# A minibinder against bacterial 30S ribosomal protein S6

The surface covered on the target, bacterial 30S ribosomal protein S6, ran from helices bearing charged and hydrophobic side chains, across aromatic strand residues, to an acidic stretch near the C-terminus.

Target sequence: MKKTFKLQVENKHPDRVVEGIKHEVRKYIKRENKKQLPEDKDFWFFDCKFAIEGDEPKVIQFSEITKSIDEAAASGKETFYLEIIARAEKRPEKEVEEIENIPELSEDDIK

The starting binder, a three-helix design of 66 residues: SEEELFDFKTNLRQFIYGLHRIPSPEDKLRLLDKNYNDFMRGSKNSRFRRIFRRIYRRLRRKILAQ

Computed backbone of the complex, before any changes:
């Protein structure tokens, strides 16, 4: 995804605009995660870039996407740019166990 | 919610896999601590917070042992 988002939409509260943007981004990430991986790869890694209107795109961590969108919304600018590019990667052998050993939170934990 | 669980698991995977690609233990610790603090500042879900804290402690111990 390489997209410039509008932060100012007529007849919409800014919070609603931001929520819609976050939903669109989440939906894109879900779709990319479902794509078939190359045979020798284990997961999709996302390279992320971000720029508020007028700035040069800078590399951000995936975990910073939500914070960056909120920052752009607070800036008073009209647009921001977000780039999320999926890259197929090989899983590190031992450290991946920590992800796989996490209980399914919504299934067991939410009751 | 299902959306919250997806976001949590996705963020955690991206972080752990990205962390393992960093060769310097010092840089790993810096990124680990930054990401943990950012998550804890922004997260309202007590269950996700407990799980991330547990993972954070394990990873931190592992990196320090390198």
């Amino acid at each position: 995804m390489k997209k410039t988002f509008k932060l100012q939409v007529e007849n919409k509260h800014p919070d609603r605009v931001v929520e819609g943007i976050k939903h669109e981004v989440r939906k894109y990430i879900k779709r990319e995660n479902k794509k078939q991986l190359p045979e020798d790869k284990d997961f999709w890694f996302f390279d992320c870039k971000f720029a508020i209107e007028g700035d040069e795109p800078k590399v951000i961590q995936f975990s910073e996407i939500t914070k960056s969108i909120d920052e752009a919304a607070a800036s008073g600018k009209e647009t921001f740019y977000l780039e999320i590019i999926a890259r197929a990667e090989k899983r590190p052998e031992k450290e991946v166990e920590e992800i796989e050993n996490i209980p399914e939170l919504s299934e067991d934990d939410i009751k | 919610s299902e959306e919250e669980l997806f976001d949590f698991k996705t963020n955690l995977r991206q972080f752990i896999y990205g962390l393992h690609r960093i060769p310097s233990p010092e840089d790993k610790l810096r990124l680990l601590d930054k990401n943990y603090n950012d998550f804890m500042r922004g997260s309202k879900n007590s269950r996700f917070r407990r799980i991330f804290r547990r993972i954070y402690r394990r990873l931190r111990r592992k990196i320090l042992a390198q």

Nothing was measured at the bench; the structures and all effects on binding were computed. Each mutant was made from, and compared with, the best design so far, the incumbent.

## Contacts across the binder's three helices

Asn35→Gln lengthened a helix 2 side chain that hydrogen-bonded to target Ser63. The mutation was predicted to be roughly binding-neutral and was not kept. The glutamine could not be placed reliably, so the fate of that hydrogen bond was unclear.

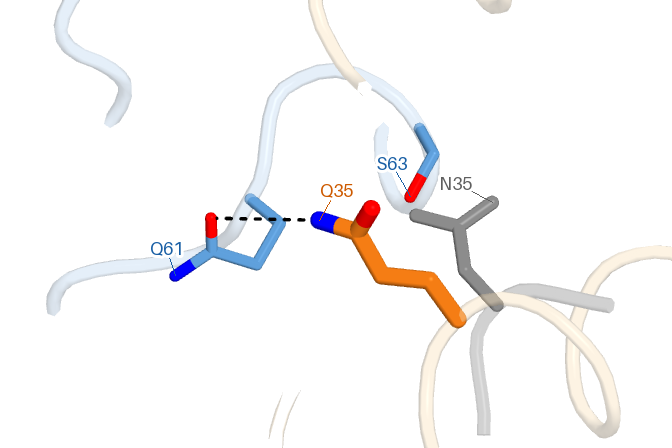
Asn35→Gln, with the old side chain in gray, the new one in orange, and target Gln61 and Ser63 in blue. In every panel, a dashed line is a polar contact in that particular model; the description keeps to bonds found in a majority of the models.

Gln14→Glu altered a helix 1 residue that hydrogen-bonded to the backbone of target Trp44 and Phe46 and lay against Phe45, Phe46 and Phe62. The computed outcome was a less stable complex, and the incumbent stayed. The glutamate had no well-defined position. An amide can donate a hydrogen bond to a backbone carbonyl whereas a carboxylate cannot, which may have mattered here.

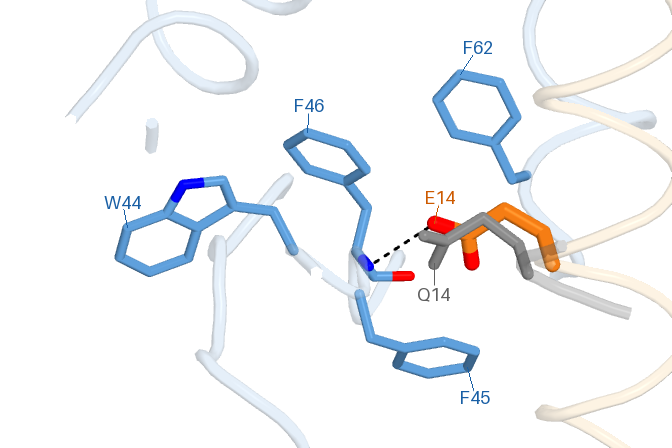
Gln14→Glu with target Trp44, Phe45, Phe46 and Phe62.

Arg47→Glu reversed a charge on helix 3, where the arginine had no lasting contact with the target. Carrying it, the binder was about unchanged in predicted binding, and the arginine was retained. Glu47 touched target Leu105. Binder Leu12 and Arg58 picked up target Ile99 and Glu98, respectively, while binder Ile55 left target Ile102, so the shifts perhaps cancelled.

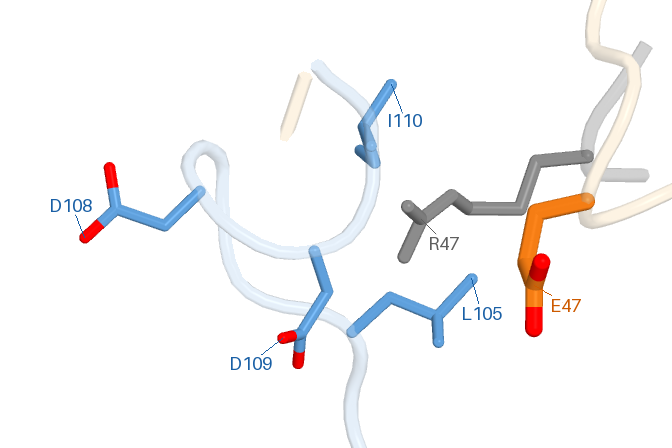
Arg47→Glu with target Leu105, Asp108, Asp109 and Ile110.

## The patch around target Phe62

Thr10→Glu replaced a short helix 1 side chain resting on target Phe62. The modelled outcome for engagement of the target was a large improvement, and this mutant became the incumbent. Glu10 kept Phe62, reached target Ile29 and hydrogen-bonded to target Asn33. Its methylenes probably covered hydrophobic surface while delivering the carboxylate to a polar partner. Nearby, binder Asn11 gained target Ser63, and binder Arg13 and Gln14 gained target Phe43.

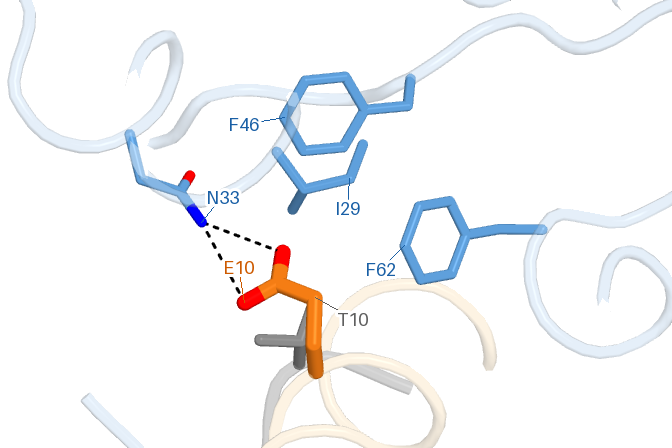
Thr10→Glu with target Ile29, Asn33, Phe46 and Phe62.

Leu31→Ala trimmed a helix 2 residue that leaned on target Gln61. This was a predicted loss for binding and was discarded. The alanine made no persistent contact, binder Arg13 and Gln14 lost target Phe43, and binder Tyr17 lost its hydrogen bond to target Glu89 while gaining Ile99. The leucine may have helped seat the neighboring helix.

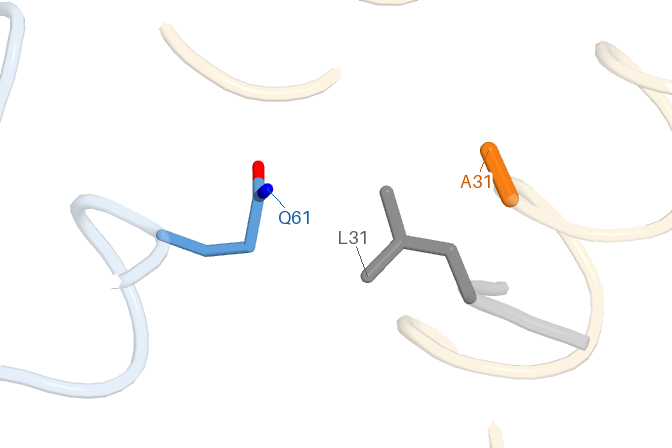
Leu31→Ala with target Gln61.

Asn11→Val changed a helix 1 residue lying against target Phe62 and Ser63. It destabilized the modelled complex, so the asparagine stayed. Valine touched the same partners, but binder Arg13 and Gln14 came off target Phe43, and binder Tyr17 off target Phe45. A β-branched side chain may have nudged the helix away from the strands.

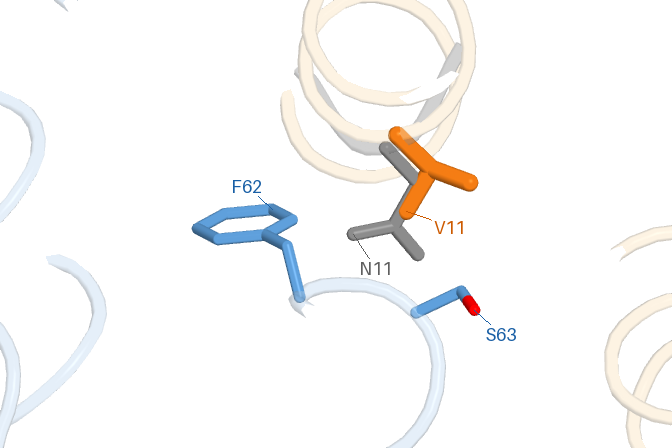
Asn11→Val with target Phe62 and Ser63.

## Along helix 1 and its flanks

Arg13→Asn and Asp38→Gln came together. Binder Arg13 lay on target Phe43 near the like-charged Arg91, and binder Asp38, on helix 2, formed a salt bridge with target Lys67 near Glu64. With both mutations, the binder was impaired in predicted binding, and neither was kept. Asn13 only grazed target Arg91 and Ile99, while Gln38 hydrogen-bonded to Glu64 and touched Lys67. Relieving charge repulsion apparently did not repay what was given up, though neither mutation could be blamed alone.

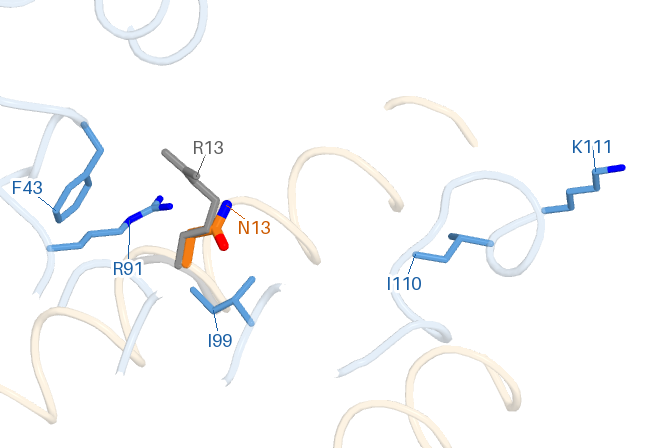
Arg13→Asn with target Phe43, Arg91 and Ile99.

Phe8→Trp enlarged a helix 1 ring that contacted target Leu105. For engagement of the target, the computed result was a large loss, and the incumbent stood. Tryptophan still met Leu105, but binder Gln14 lost target Phe43, and binder Tyr17 exchanged target Glu89 for Ile99. The extra bulk possibly disturbed how helix 1 sat.

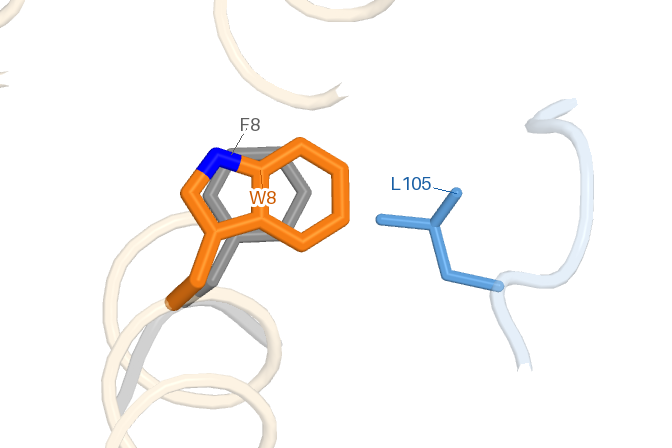
Phe8→Trp with target Leu105.

Glu3→Asp shortened an acid near the start of helix 1 that packed and formed a salt bridge with target Arg26. It was a predicted gain for binding and was carried forward. Asp3 made the same interactions, and distant binder Arg47 gained target Asp109. A shorter side chain may cost less to immobilize, but the contacts did not clearly explain the gain.

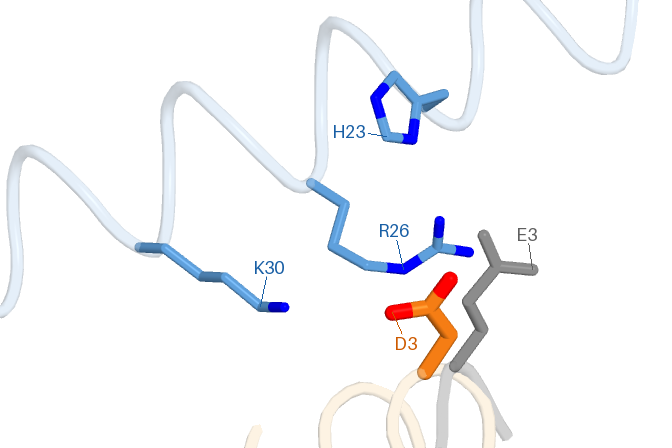
Glu3→Asp with target His23, Arg26 and Lys30.

Gly18→Ser added a side chain where helix 1 had only brushed target Phe45. The predicted outcome was a more stable complex, making this mutant the incumbent. Ser18 hydrogen-bonded to target Gln61, so a small hydroxyl seemed enough to recruit a nearby polar partner.

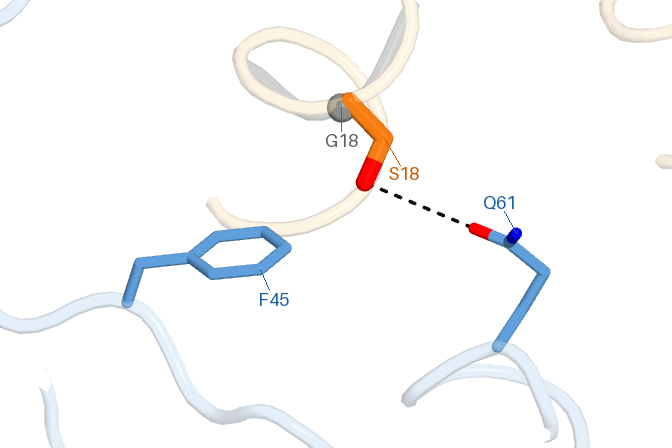
Gly18→Ser with target Phe45 and Gln61.

## The target's aromatic strand residues

Gln14→Glu was tried again on this newer incumbent, where the glutamine still bonded to the backbone of target Trp44 and Phe46. Carrying it, the binder was severely impaired in modelled binding, and the mutant was dropped. Again the glutamate could not be positioned with confidence. A charge among aromatic rings, with no donor for the backbone, was presumably costly.

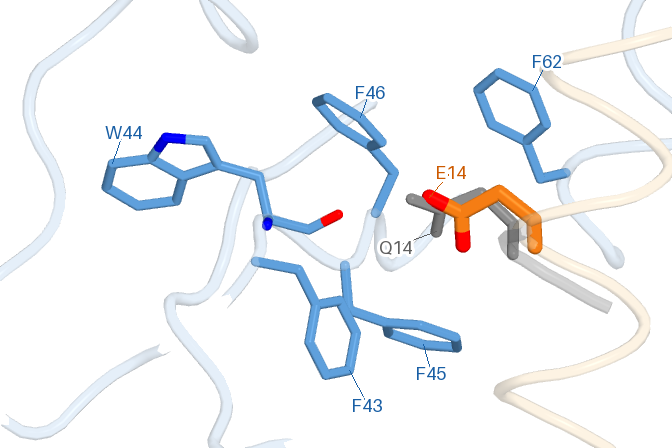
Gln14→Glu with target Phe43, Trp44, Phe45, Phe46 and Phe62.

Gln14→Trp put a large ring in place of the same backbone-bonded amide, beside target Phe45, Phe46 and Phe62. The predicted outcome for engagement was a large loss, and the glutamine remained. No reliable placement emerged for tryptophan either. Taken with glutamate, this suggested that the site required both the size and the hydrogen-bonding pattern of glutamine.

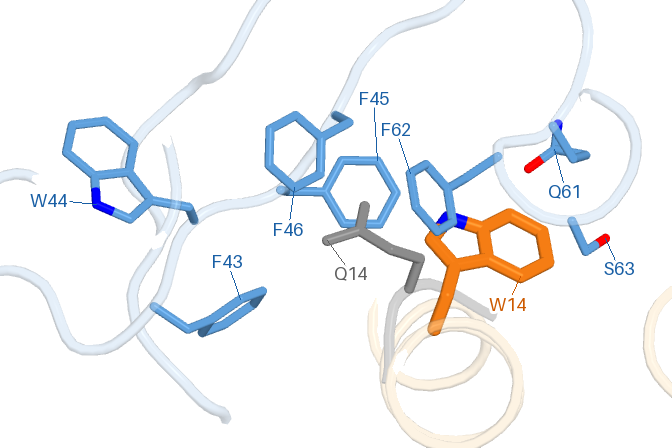
Gln14→Trp with target Trp44, Phe45, Phe46 and Phe62.

Arg13→Ile removed the binder's positive charge from beside target Phe43 and Arg91. It was a computed loss for binding and was not adopted. Isoleucine kept Phe43 and added target Val96, Ile99 and Glu100, yet binder Asp38 lost its salt bridge to target Lys67. The local packing did not explain the result; that bridge, also absent from the earlier double mutant, may have contributed.

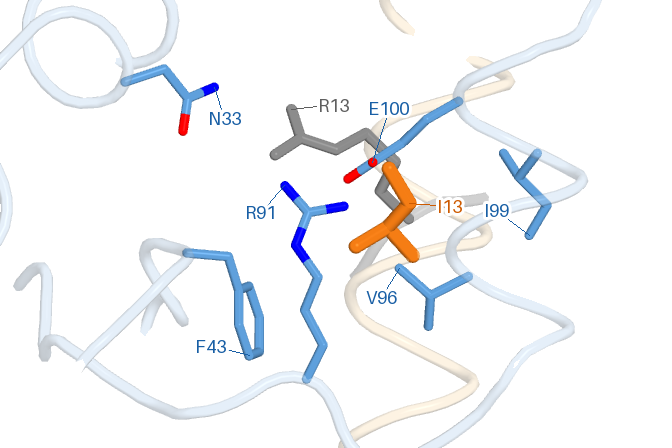
Arg13→Ile with target Phe43, Arg91, Val96, Ile99 and Glu100.

Arg13→Met was paired with Tyr17→Leu. The arginine lay on target Phe43, while the tyrosine, a turn along helix 1, contacted target Phe43, Phe45, Glu89 and Arg91 and hydrogen-bonded to Glu89. Together they were predicted to destabilize the complex greatly, and the incumbent held. Met13 touched target Ile99, and Leu17 retained only Phe43 and Arg91. Losing the tyrosine's ring and hydroxyl was a plausible cause, but no mutant isolated it.

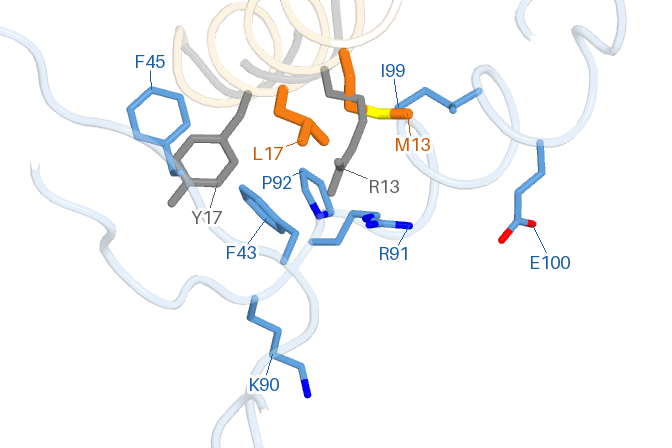
Tyr17→Leu and Arg13→Met with target Phe43, Phe45, Arg91 and Ile99.

## The rim of the interface

Leu5→Tyr changed a helix 1 residue in contact with target Ile110. With tyrosine there, the binder was expected to bind about as well as the incumbent, which was retained. Tyr5 lay against target Leu105 instead, apparently trading one hydrophobic contact for a comparable one.

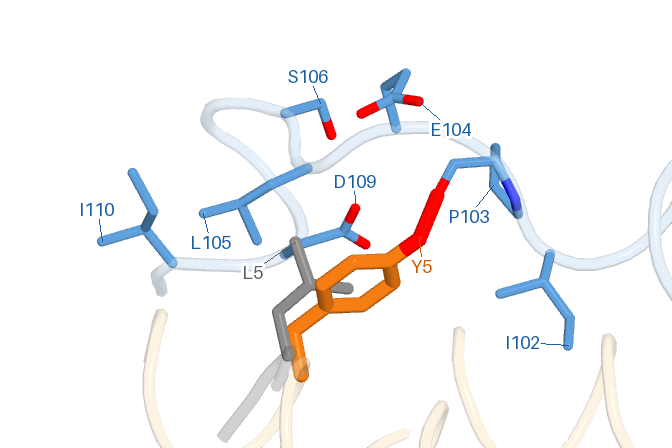
Leu5→Tyr with target Ile102, Leu105 and Ile110.

Phe48→Tyr and Ile51→Tyr both fell on helix 3, where the phenylalanine skimmed target Asp109 and the isoleucine met target Glu104. The modelled effect on engagement was a loss, and both were discarded. Tyr48 reached target Ile110, and Tyr51 packed against target Ile102 and Leu105, hydrogen-bonding to the latter's backbone. However, binder Arg13 lost target Phe43, and binder Tyr17 its hydrogen bond to target Glu89. The pair may have gained the rim at the expense of the center.

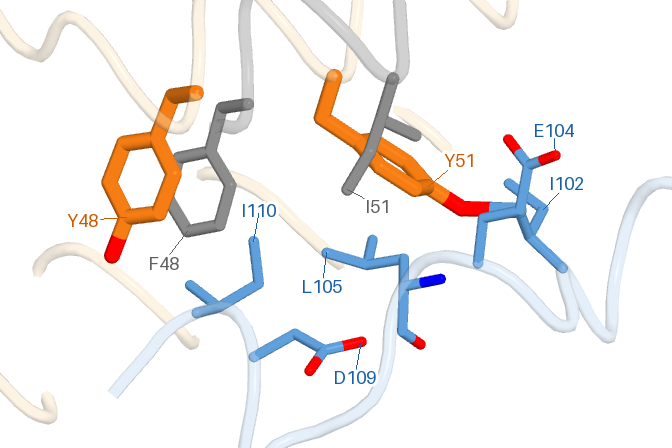
Ile51→Tyr and Phe48→Tyr with target Ile102, Glu104, Leu105, Asp109 and Ile110.

Gly42→Arg came with Lys62→Thr. The glycine, on helix 2, had no stable partner on the target, and the lysine, on helix 3, formed a salt bridge with target Glu98. The pair was a predicted gain for binding, and both were kept. Arg42 lay along target Lys67 and formed a salt bridge with Asp70, while Thr62 had no consistent contact. The new bridge plausibly outweighed the old one, although the mutations were not tested separately.

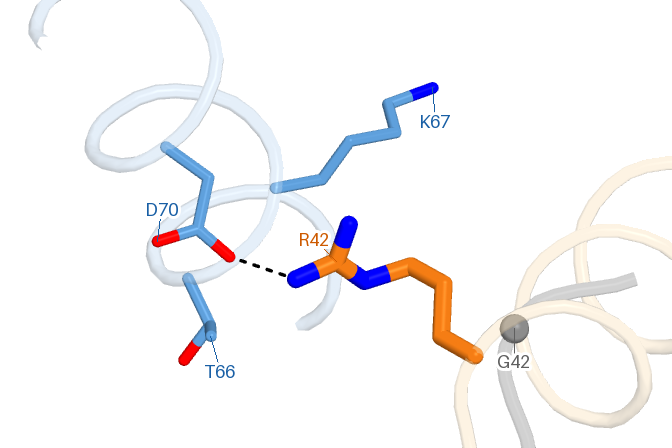
Gly42→Arg with target Thr66, Lys67 and Asp70.

## The interface as a whole

The best design carried Glu3→Asp, Thr10→Glu, Gly18→Ser, Gly42→Arg and Lys62→Thr. It was predicted to bind far better than the starting design, with a confidently modelled interface.

Its sequence: SEDELFDFKENLRQFIYSLHRIPSPEDKLRLLDKNYNDFMRRSKNSRFRRIFRRIYRRLRRTILAQ

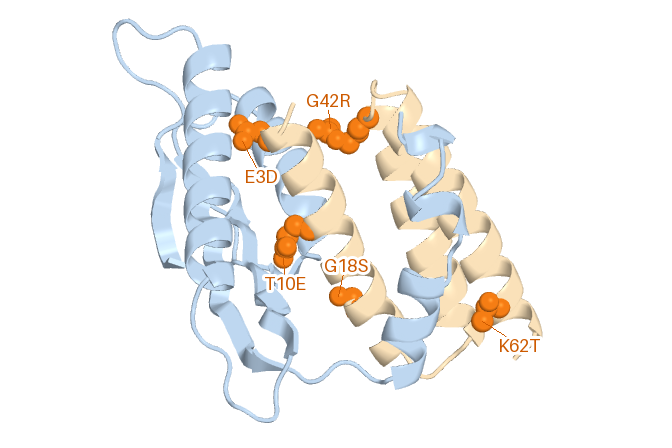
The final complex, with the target in pale blue, the binder in pale orange, and side chains that differ from the start as orange spheres.

The predictions favored an interface carried by binder helix 1. At its center they favored glutamine at 14, bonded to the backbone of target Trp44 and Phe46, and glutamate at 10, spanning target Ile29 and Phe62 to reach Asn33. Around these, they preferred aspartate at 3 against target Arg26 and Lys30, and serine at 18 for target Gln61. Binder Tyr17, bonded to target Glu89, and binder Arg42, paired with target Asp70, also appeared useful, though only double mutants tested them.

The predictions argued against an acid or a bulky ring at binder position 14, a larger ring at 8, valine for Asn11, isoleucine for Arg13, and trimming Leu31. Added packing on the target's C-terminal stretch brought no dependable benefit, and the favored designs extended their polar contacts while leaving helix 1 seated on the target's strands.